The chemical problem at this site was to satisfy two different surfaces at once: a helical face crowded with acidic side chains, and a stretch of loops offering prolines and exposed backbone. The target was a transcription elongation factor GreA/GreB C-terminal domain-containing protein from Cytophagales, and the binder was an 85-residue minibinder. All structures and binding changes here were computed by a model, not measured.

Target sequence: MDTTAIDKALIAIIEKRQQLNALTYEDESYDDIEDELHELEDDFIDEYGETLEDLLGDVHEEYKVDTEVLSPLSYIAQEYVDTGANELGKQFDCNHGQGVPVEVDELESKPTRLVIIPNPLRVILNVDSKNRKIVWQNEA

Starting binder, the first parent sequence: PEELYRQIMEEFIKEQIRAAYEIKSEEKIIKLFKLFLKQSLIYYGITVSSEEAEELYYRLKEEYWEKNPILKERFERRRRYRLGR

Backbone model:
Amino acid sequence: MDTTAIDKALIAIIEKRQQLNALTYEDESYDDIEDELHELEDDFIDEYGETLEDLLGDVHEEYKVDTEVLSPLSYIAQEYVDTGANELGKQFDCNHGQGVPVEVDELESKPTRLVIIPNPLRVILNVDSKNRKIVWQNEA
Amino acid sequence: PEELYRQIMEEFIKEQIRAAYEIKSEEKIIKLFKLFLKQSLIYYGITVSSEEAEELYYRLKEEYWEKNPILKERFERRRRYRLGR
Repeated sequence: MDTTAIDKALIAIIEKRQQLNALTYEDESYDDIEDELHELEDDFIDEYGETLEDLLGDVHEEYKVDTEVLSPLSYIAQEYVDTGANELGKQFDCNHGQGVPVEVDELESKPTRLVIIPNPLRVILNVDSKNRKIVWQNEA
Repeated sequence: PEELYRQIMEEFIKEQIRAAYEIKSEEKIIKLFKLFLKQSLIYYGITVSSEEAEELYYRLKEEYWEKNPILKERFERRRRYRLGR
């Protein structure tokens, strides 16, 4: 799958969320930046929502994730770590505590989360504070 | 452990603002909260029943929003925007 457009869209959303998180409600630009974020998220879901829901559905099925597939926006981390940049934009990673909570039968005694990370596009299963598994990765 | 539950609800609401508020069904939001609560309590050795978790959800959510009206306004604005799709 060519994910160039999806990667760029996710980078833009992440950067806009970072910009908004640096503001307070007292900042006169806060509402404008929030509106820009909403528009980016709308466009992302309109263009790529079905594709990413199908991808996440396949991940849920393959890895026996019991919880319901959510909107792709739900899998975006709250905090990303910048790790570099390339021609598409910024590159990211995230800590083990990031992602949407999920339940996997074999892992019921461990906090388990799924997270999506762009550039390159990949889905990570974070298990506890010790284990990470790439459950889907774009092949470059 | 009541203060722990409040901290967990606060974290859940912050995640719901960013990750989970695309969920239109209150029933599905409560299911996610029950999972979030279970995962947050694992290392404290605390278990709560499904009924207890649901009661905590409604009570602590209302308590949090009463204390944080600006955040409530932002959450409701974003939710109305998303549900209008």

The first design changed Arg18 to Asn in helix 1, and Leu35 to His and Lys38 to Leu in helix 2. The old residues had respectively touched target Gln78, covered target Pro101 through Glu103, and paired with Glu103. Predicted affinity fell relative to the parent sequence. Asn18 hydrogen-bonded to Gln78, Leu38 lost contact, and His35 left Pro101 and Val102, so lost nonpolar packing may have contributed.

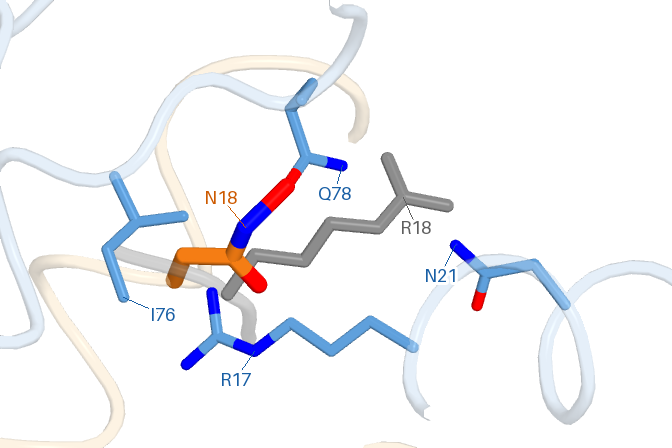
Arg18 (gray) to Asn (orange), with target Arg17, Asn21 and Gln78 in blue. Only one of the repeated predictions is pictured each time, with dashes for its possible hydrogen bonds; the text follows the consensus of the predictions, so the two can differ.

Next came Ala20 to Ser, at a helix 1 position without steady contact, and Phe36 to Glu, removing a helix 2 ring from target Pro101. The expected effect was neither stronger nor weaker binding. Ser20 grazed target His38, while Glu36 kept Pro101 and added a possibly compensating salt bridge to target Arg113.

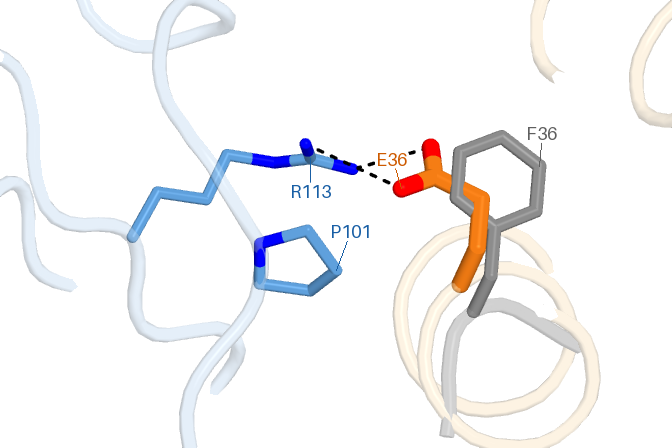
Phe36 to Glu beside target Pro101 and Arg113.

Arg18 to Asp and Leu32 to Val replaced side chains resting on target Gln78 and Pro101, respectively. Against the parent sequence, this design ranked about equally for predicted binding. Asp18 only brushed the target and Val32 still reached Pro101, suggesting that Arg18 had contributed little.

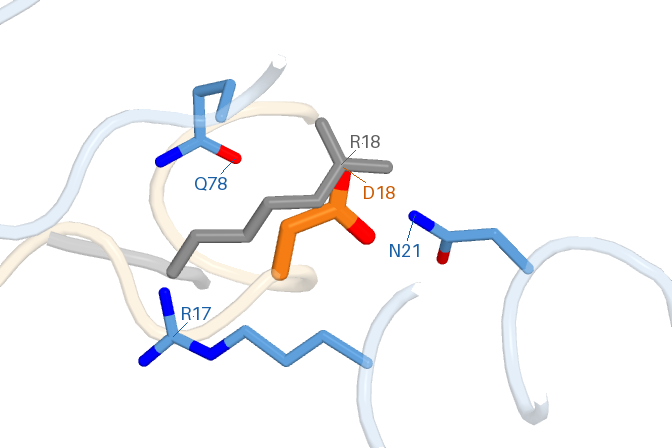
Arg18 to Asp near target Arg17, Asn21 and Gln78.

Another design combined Glu15 to Asp, Leu35 to Trp and Tyr43 to Trp. Glu15 had touched target Gln78, Leu35 the Pro101 loop, and Tyr43 target Pro111 and Asp128. Modelled binding moved sharply downward. Asp15 paired with target Arg113, but Trp35 missed Pro101, Trp43 lost contact, and binder Gln39 lost its hydrogen bond to target Val102. The bulky rings may have unseated helix 2.

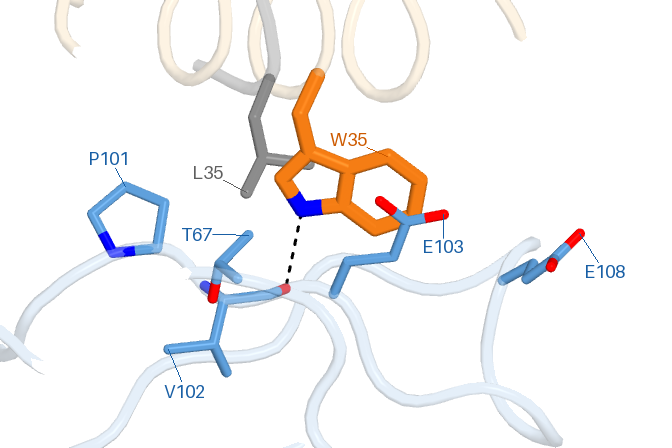
Leu35 to Trp with target Pro101, Val102, Glu103 and Glu108.

Gln39 to Arg and Tyr81 to Ser altered hydrogen-bonding residues: Gln39 had bound the backbone of target Val102 and Thr112, and Tyr81, in helix 4, target Asp42. The takeaway was that predicted binding deteriorated. Arg39 kept the Val102 bond but not Thr112, and Ser81 was apparently too short to reach Asp42.

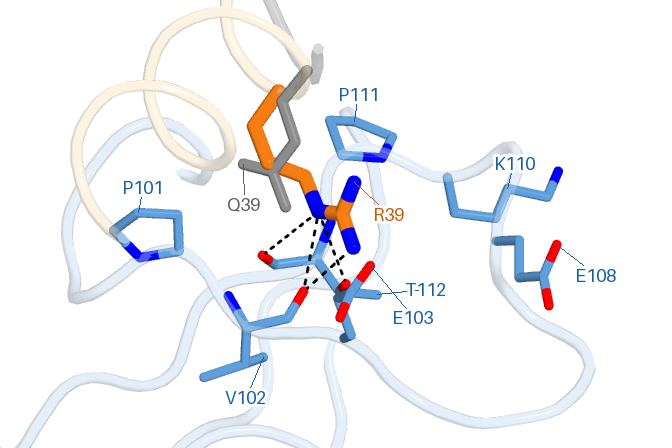
Gln39 to Arg among target Val102, Pro111 and Thr112.

Arg18 to Asn returned with Leu32 to Phe, again changing the contacts with target Gln78 and Pro101. With these substitutions, computed binding stayed about put. Asn18 hydrogen-bonded to Gln78 and Phe32 moved onto target Leu70, plausibly trading one nonpolar contact for another.

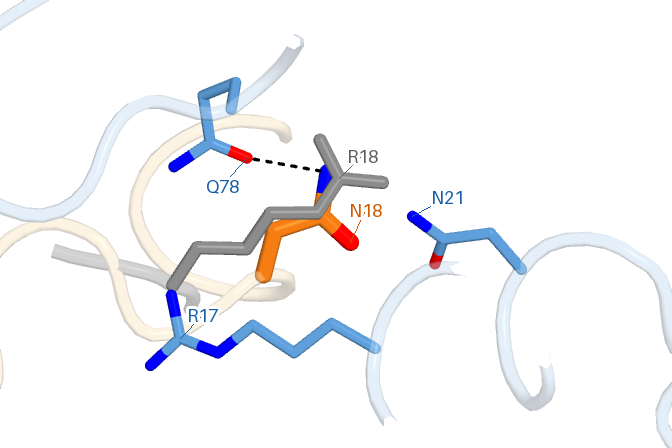
Arg18 to Asn beside target Arg17, Asn21 and Gln78.

Ile23 to Lys changed a loop residue lying against target Leu70, while Leu32 to Tyr changed one against target Pro101. Predicted affinity for this variant dropped. Tyr32 reached Leu70 much as Phe had, but Lys23 made no steady contact, which pointed to the lost isoleucine as the likelier cost.

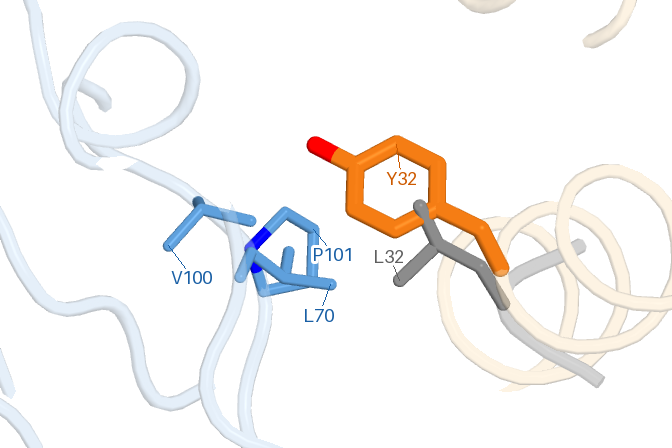
Leu32 to Tyr with target Leu70, Val100 and Pro101.

Ala20 to Gly came with Arg77 to Lys and Tyr81 to Arg. Ala20 had no steady partner, Arg77 had paired with target Glu34 and Asp35, and Tyr81 had bonded to target Asp42. The expected effect on binding was negligible. Gly20 hardly engaged and Lys77 lost the salt bridges, but Arg81 paired with Asp42 and lay against target His38, perhaps balancing the loss.

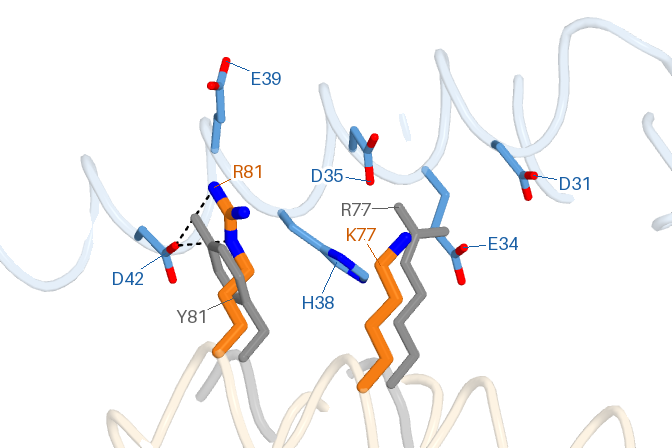
Tyr81 to Arg and Arg77 to Lys, with target Glu34, Asp35, His38 and Asp42.

Ala19 to Glu and Arg82 to Pro replaced a contact with target Ser74 and salt bridges to target Glu41 and Asp42. Benchmarked against the parent sequence, predicted binding ranked about level. Glu19 skimmed target His38 and Pro82 lost contact, but the binder shifted, bringing its Tyr21 onto target Ser74, Val100 and Pro101. That rearrangement may have masked the losses.

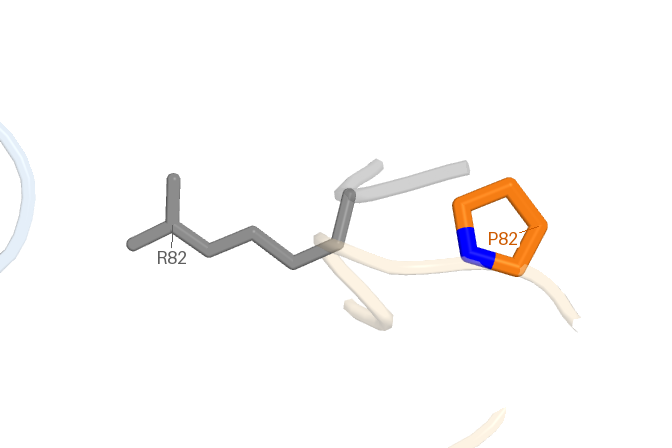
Arg82 to Pro, with the old binder overlaid on the new pose.

Arg18 to Tyr, at the contact with target Gln78, was paired with Gly84 to Arg, at a helix 4 position with no steady partner. Modelled binding moved strongly upward, and this design became the parent sequence. Tyr18 lay against target Arg17 and Gln78 and hydrogen-bonded to target Asn21, while Arg84 paired with target Asp42. A neutral ring beside arginine and a cation beside aspartate both made chemical sense, though neither was tested alone.

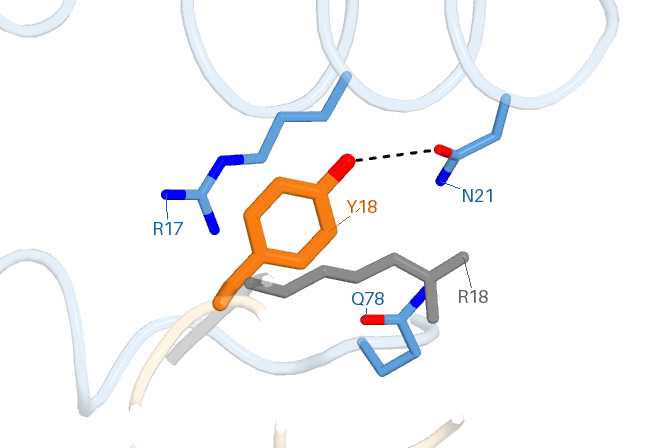
Arg18 to Tyr with target Arg17, Asn21 and Gln78.

In the new parent sequence, Gln16 touched target Pro101 and bonded to the backbone of target Gly99, while Arg84 paired with Asp42. For Gln16 to Tyr with Arg84 to Phe, the takeaway was poorer predicted binding. Tyr16 kept those contacts and added target Val100 and Arg113, but Phe84 found no partner, so the missing salt bridge was a plausible cause.

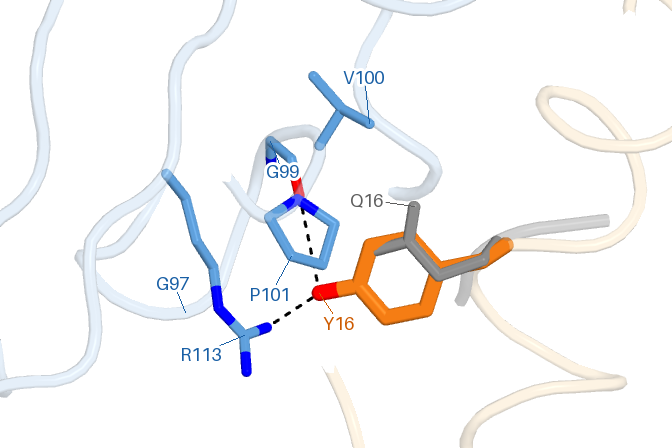
Gln16 to Tyr near target Gly99, Val100, Pro101 and Arg113.

Tyr18 to Asn, Tyr43 to Glu and Tyr81 to Arg removed rings from around target Arg17, Pro111 and Asp42, respectively. Making them together sent computed binding down. Asn18 still touched Arg17 and Arg81 paired with Asp42, but Glu43 lost contact. Since Arg81 had been tolerated earlier, the other substitutions seemed likelier culprits.

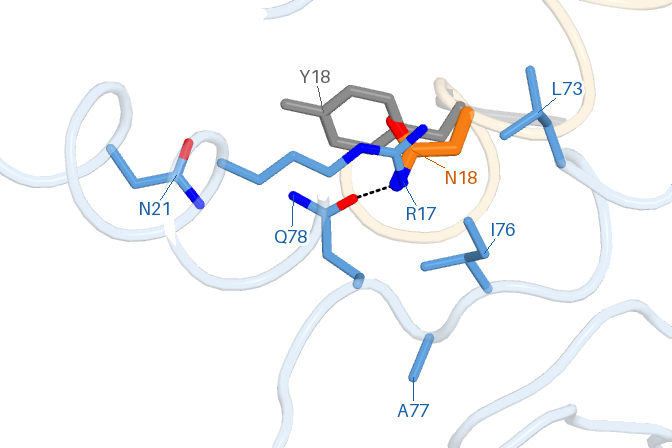
Tyr18 to Asn with target Arg17, Asn21 and Gln78.

Then came Ala20 to Leu, Ile70 to Glu and Arg78 to Tyr. Ala20 lacked a partner and Ile70 rested on target Tyr25, while Arg78 touched target Glu34 and His38 and paired with target Glu41, close to target Arg17. Predicted affinity rose, and all three substitutions entered the parent sequence. Leu20 and Glu70 made little or no contact, whereas Tyr78 covered target Glu34, Leu37 and His38 and hydrogen-bonded to Glu41. Broader packing with less charge repulsion may have helped, although Tyr78 was not isolated.

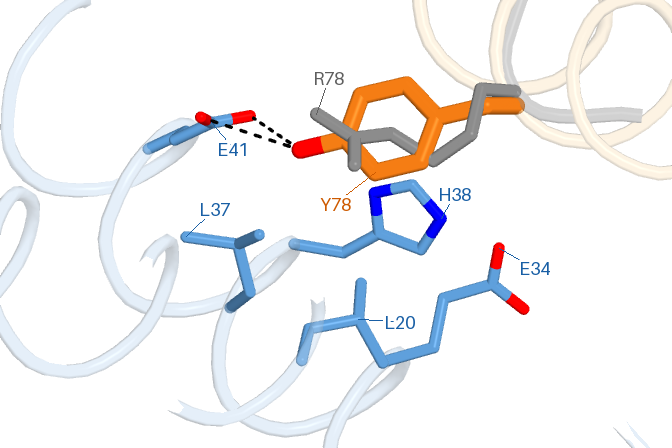
Arg78 to Tyr among target Glu34, Leu37, His38 and Glu41.

Tyr18 to Phe, Leu35 to Asp and Tyr81 to Phe followed. On the target, the old residues had respectively touched Arg17 and Gln78, the Pro101 loop, and His38 and Asp42. This design ranked below the parent sequence for predicted binding. Phe18 kept its packing, but Asp35 put a negative charge near target Glu103 and Phe81 lost Asp42, either of which could have hurt.

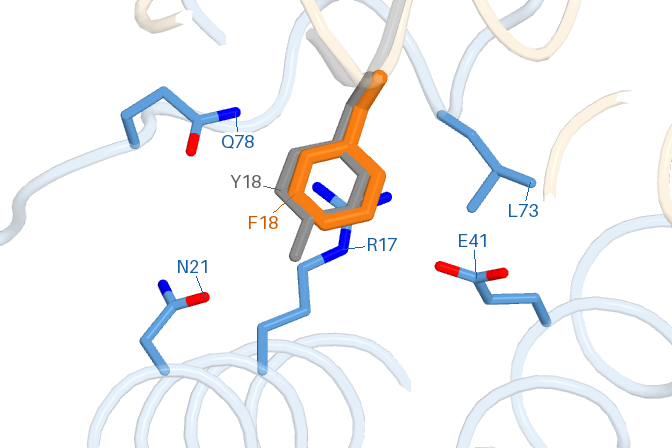
Tyr18 to Phe beside target Arg17, Asn21 and Gln78.

Lys38 to His and Gln39 to Tyr replaced a salt bridge to target Glu103 and hydrogen bonds to target Val102, Thr112 and Arg113. Modelled binding moved in neither direction. His38 lost contact, but Tyr39 kept the Val102 backbone bond and spread over target Pro101, Pro111 and Thr112, perhaps making up the difference.

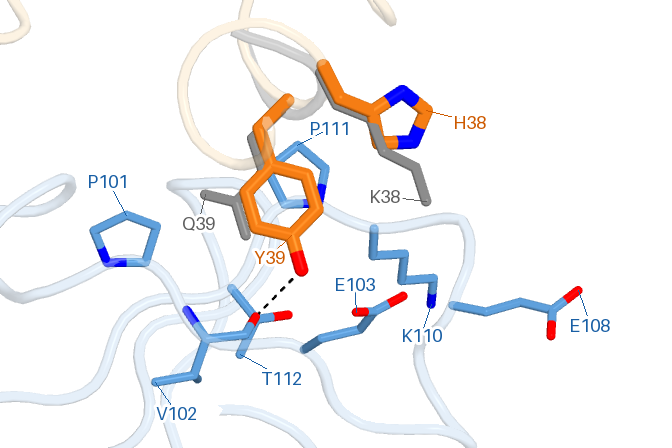
Gln39 to Tyr and Lys38 to His, with target Val102, Glu103, Pro111 and Thr112.

Tyr18 to Arg, Tyr78 to Arg and Arg84 to Gly restored starting residues where the parent sequence touched target Arg17, Leu37 and Asp42, respectively. The takeaway was weaker predicted binding. Both arginines paired with target Glu41, but Arg18 sat near the like-charged Arg17, Arg78 missed Leu37, and Gly84 made no steady contact. The new salt bridges apparently could not cover those costs.

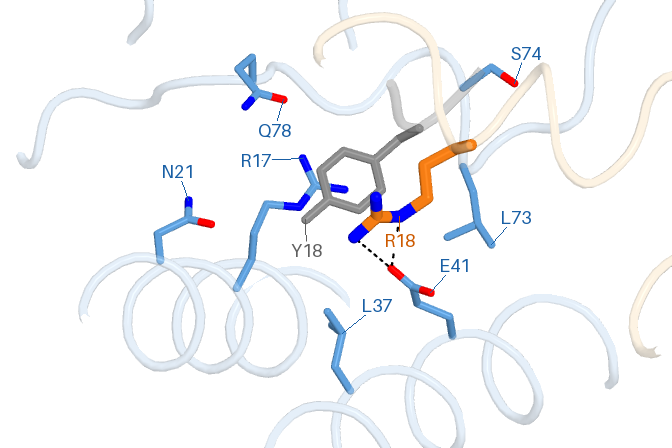
Tyr18 to Arg near target Arg17, Glu41 and Leu73.

Gln16 to Tyr and Tyr18 to Arg changed helix 1 where it met target Gly99 and Pro101, and target Arg17 and Gln78. With both made, computed binding went far down. Tyr16 kept its contacts and bonded to target Arg113, while Arg18 paired with target Glu41 but again crowded Arg17. Repulsion probably contributed, though the contacts did not fully explain so large a drop.

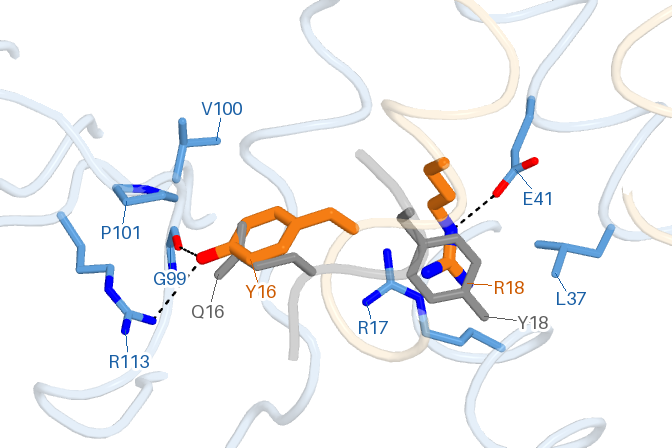
Tyr18 to Arg and Gln16 to Tyr, with target Arg17, Glu41, Gly99 and Arg113.

The best design overall carried Arg18 to Tyr, Ala20 to Leu, Ile70 to Glu, Arg78 to Tyr and Gly84 to Arg. It was predicted to bind far better than the start, with a confidently modelled interface.

Final sequence: PEELYRQIMEEFIKEQIYALYEIKSEEKIIKLFKLFLKQSLIYYGITVSSEEAEELYYRLKEEYWEKNPELKERFERYRRYRLRR

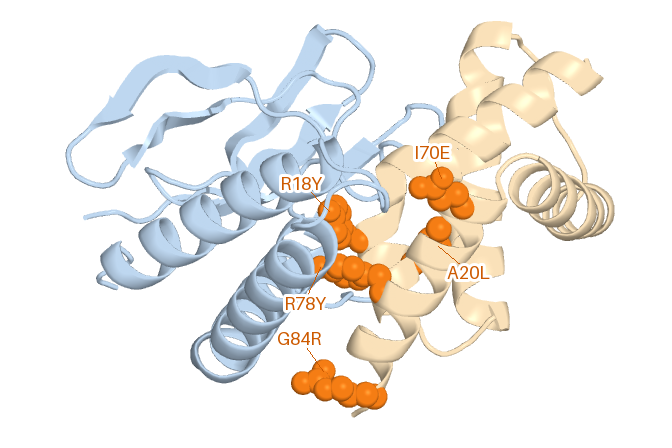
The final complex, with the target pale blue, the binder pale orange and the substituted side chains as orange spheres.

Against the target's loops, the predictions favored a binder with aliphatic Ile23 and Leu35, tyrosine at 43, and a side chain at 39 that bonded to target backbone, either Gln or possibly Tyr. Against its helices, they favored neutral rings at binder positions 18 and 78, a residue at 81 able to bond with target Asp42, and arginine at 84. Binder positions 20, 32 and 36 looked more forgiving. Because substitutions always came in groups, the warnings remained inferences: the predictions disfavored positive charge beside target Arg17, tyrosine at binder position 16, lysine at 23, polar or oversized residues at 35, and Trp or Glu at 43.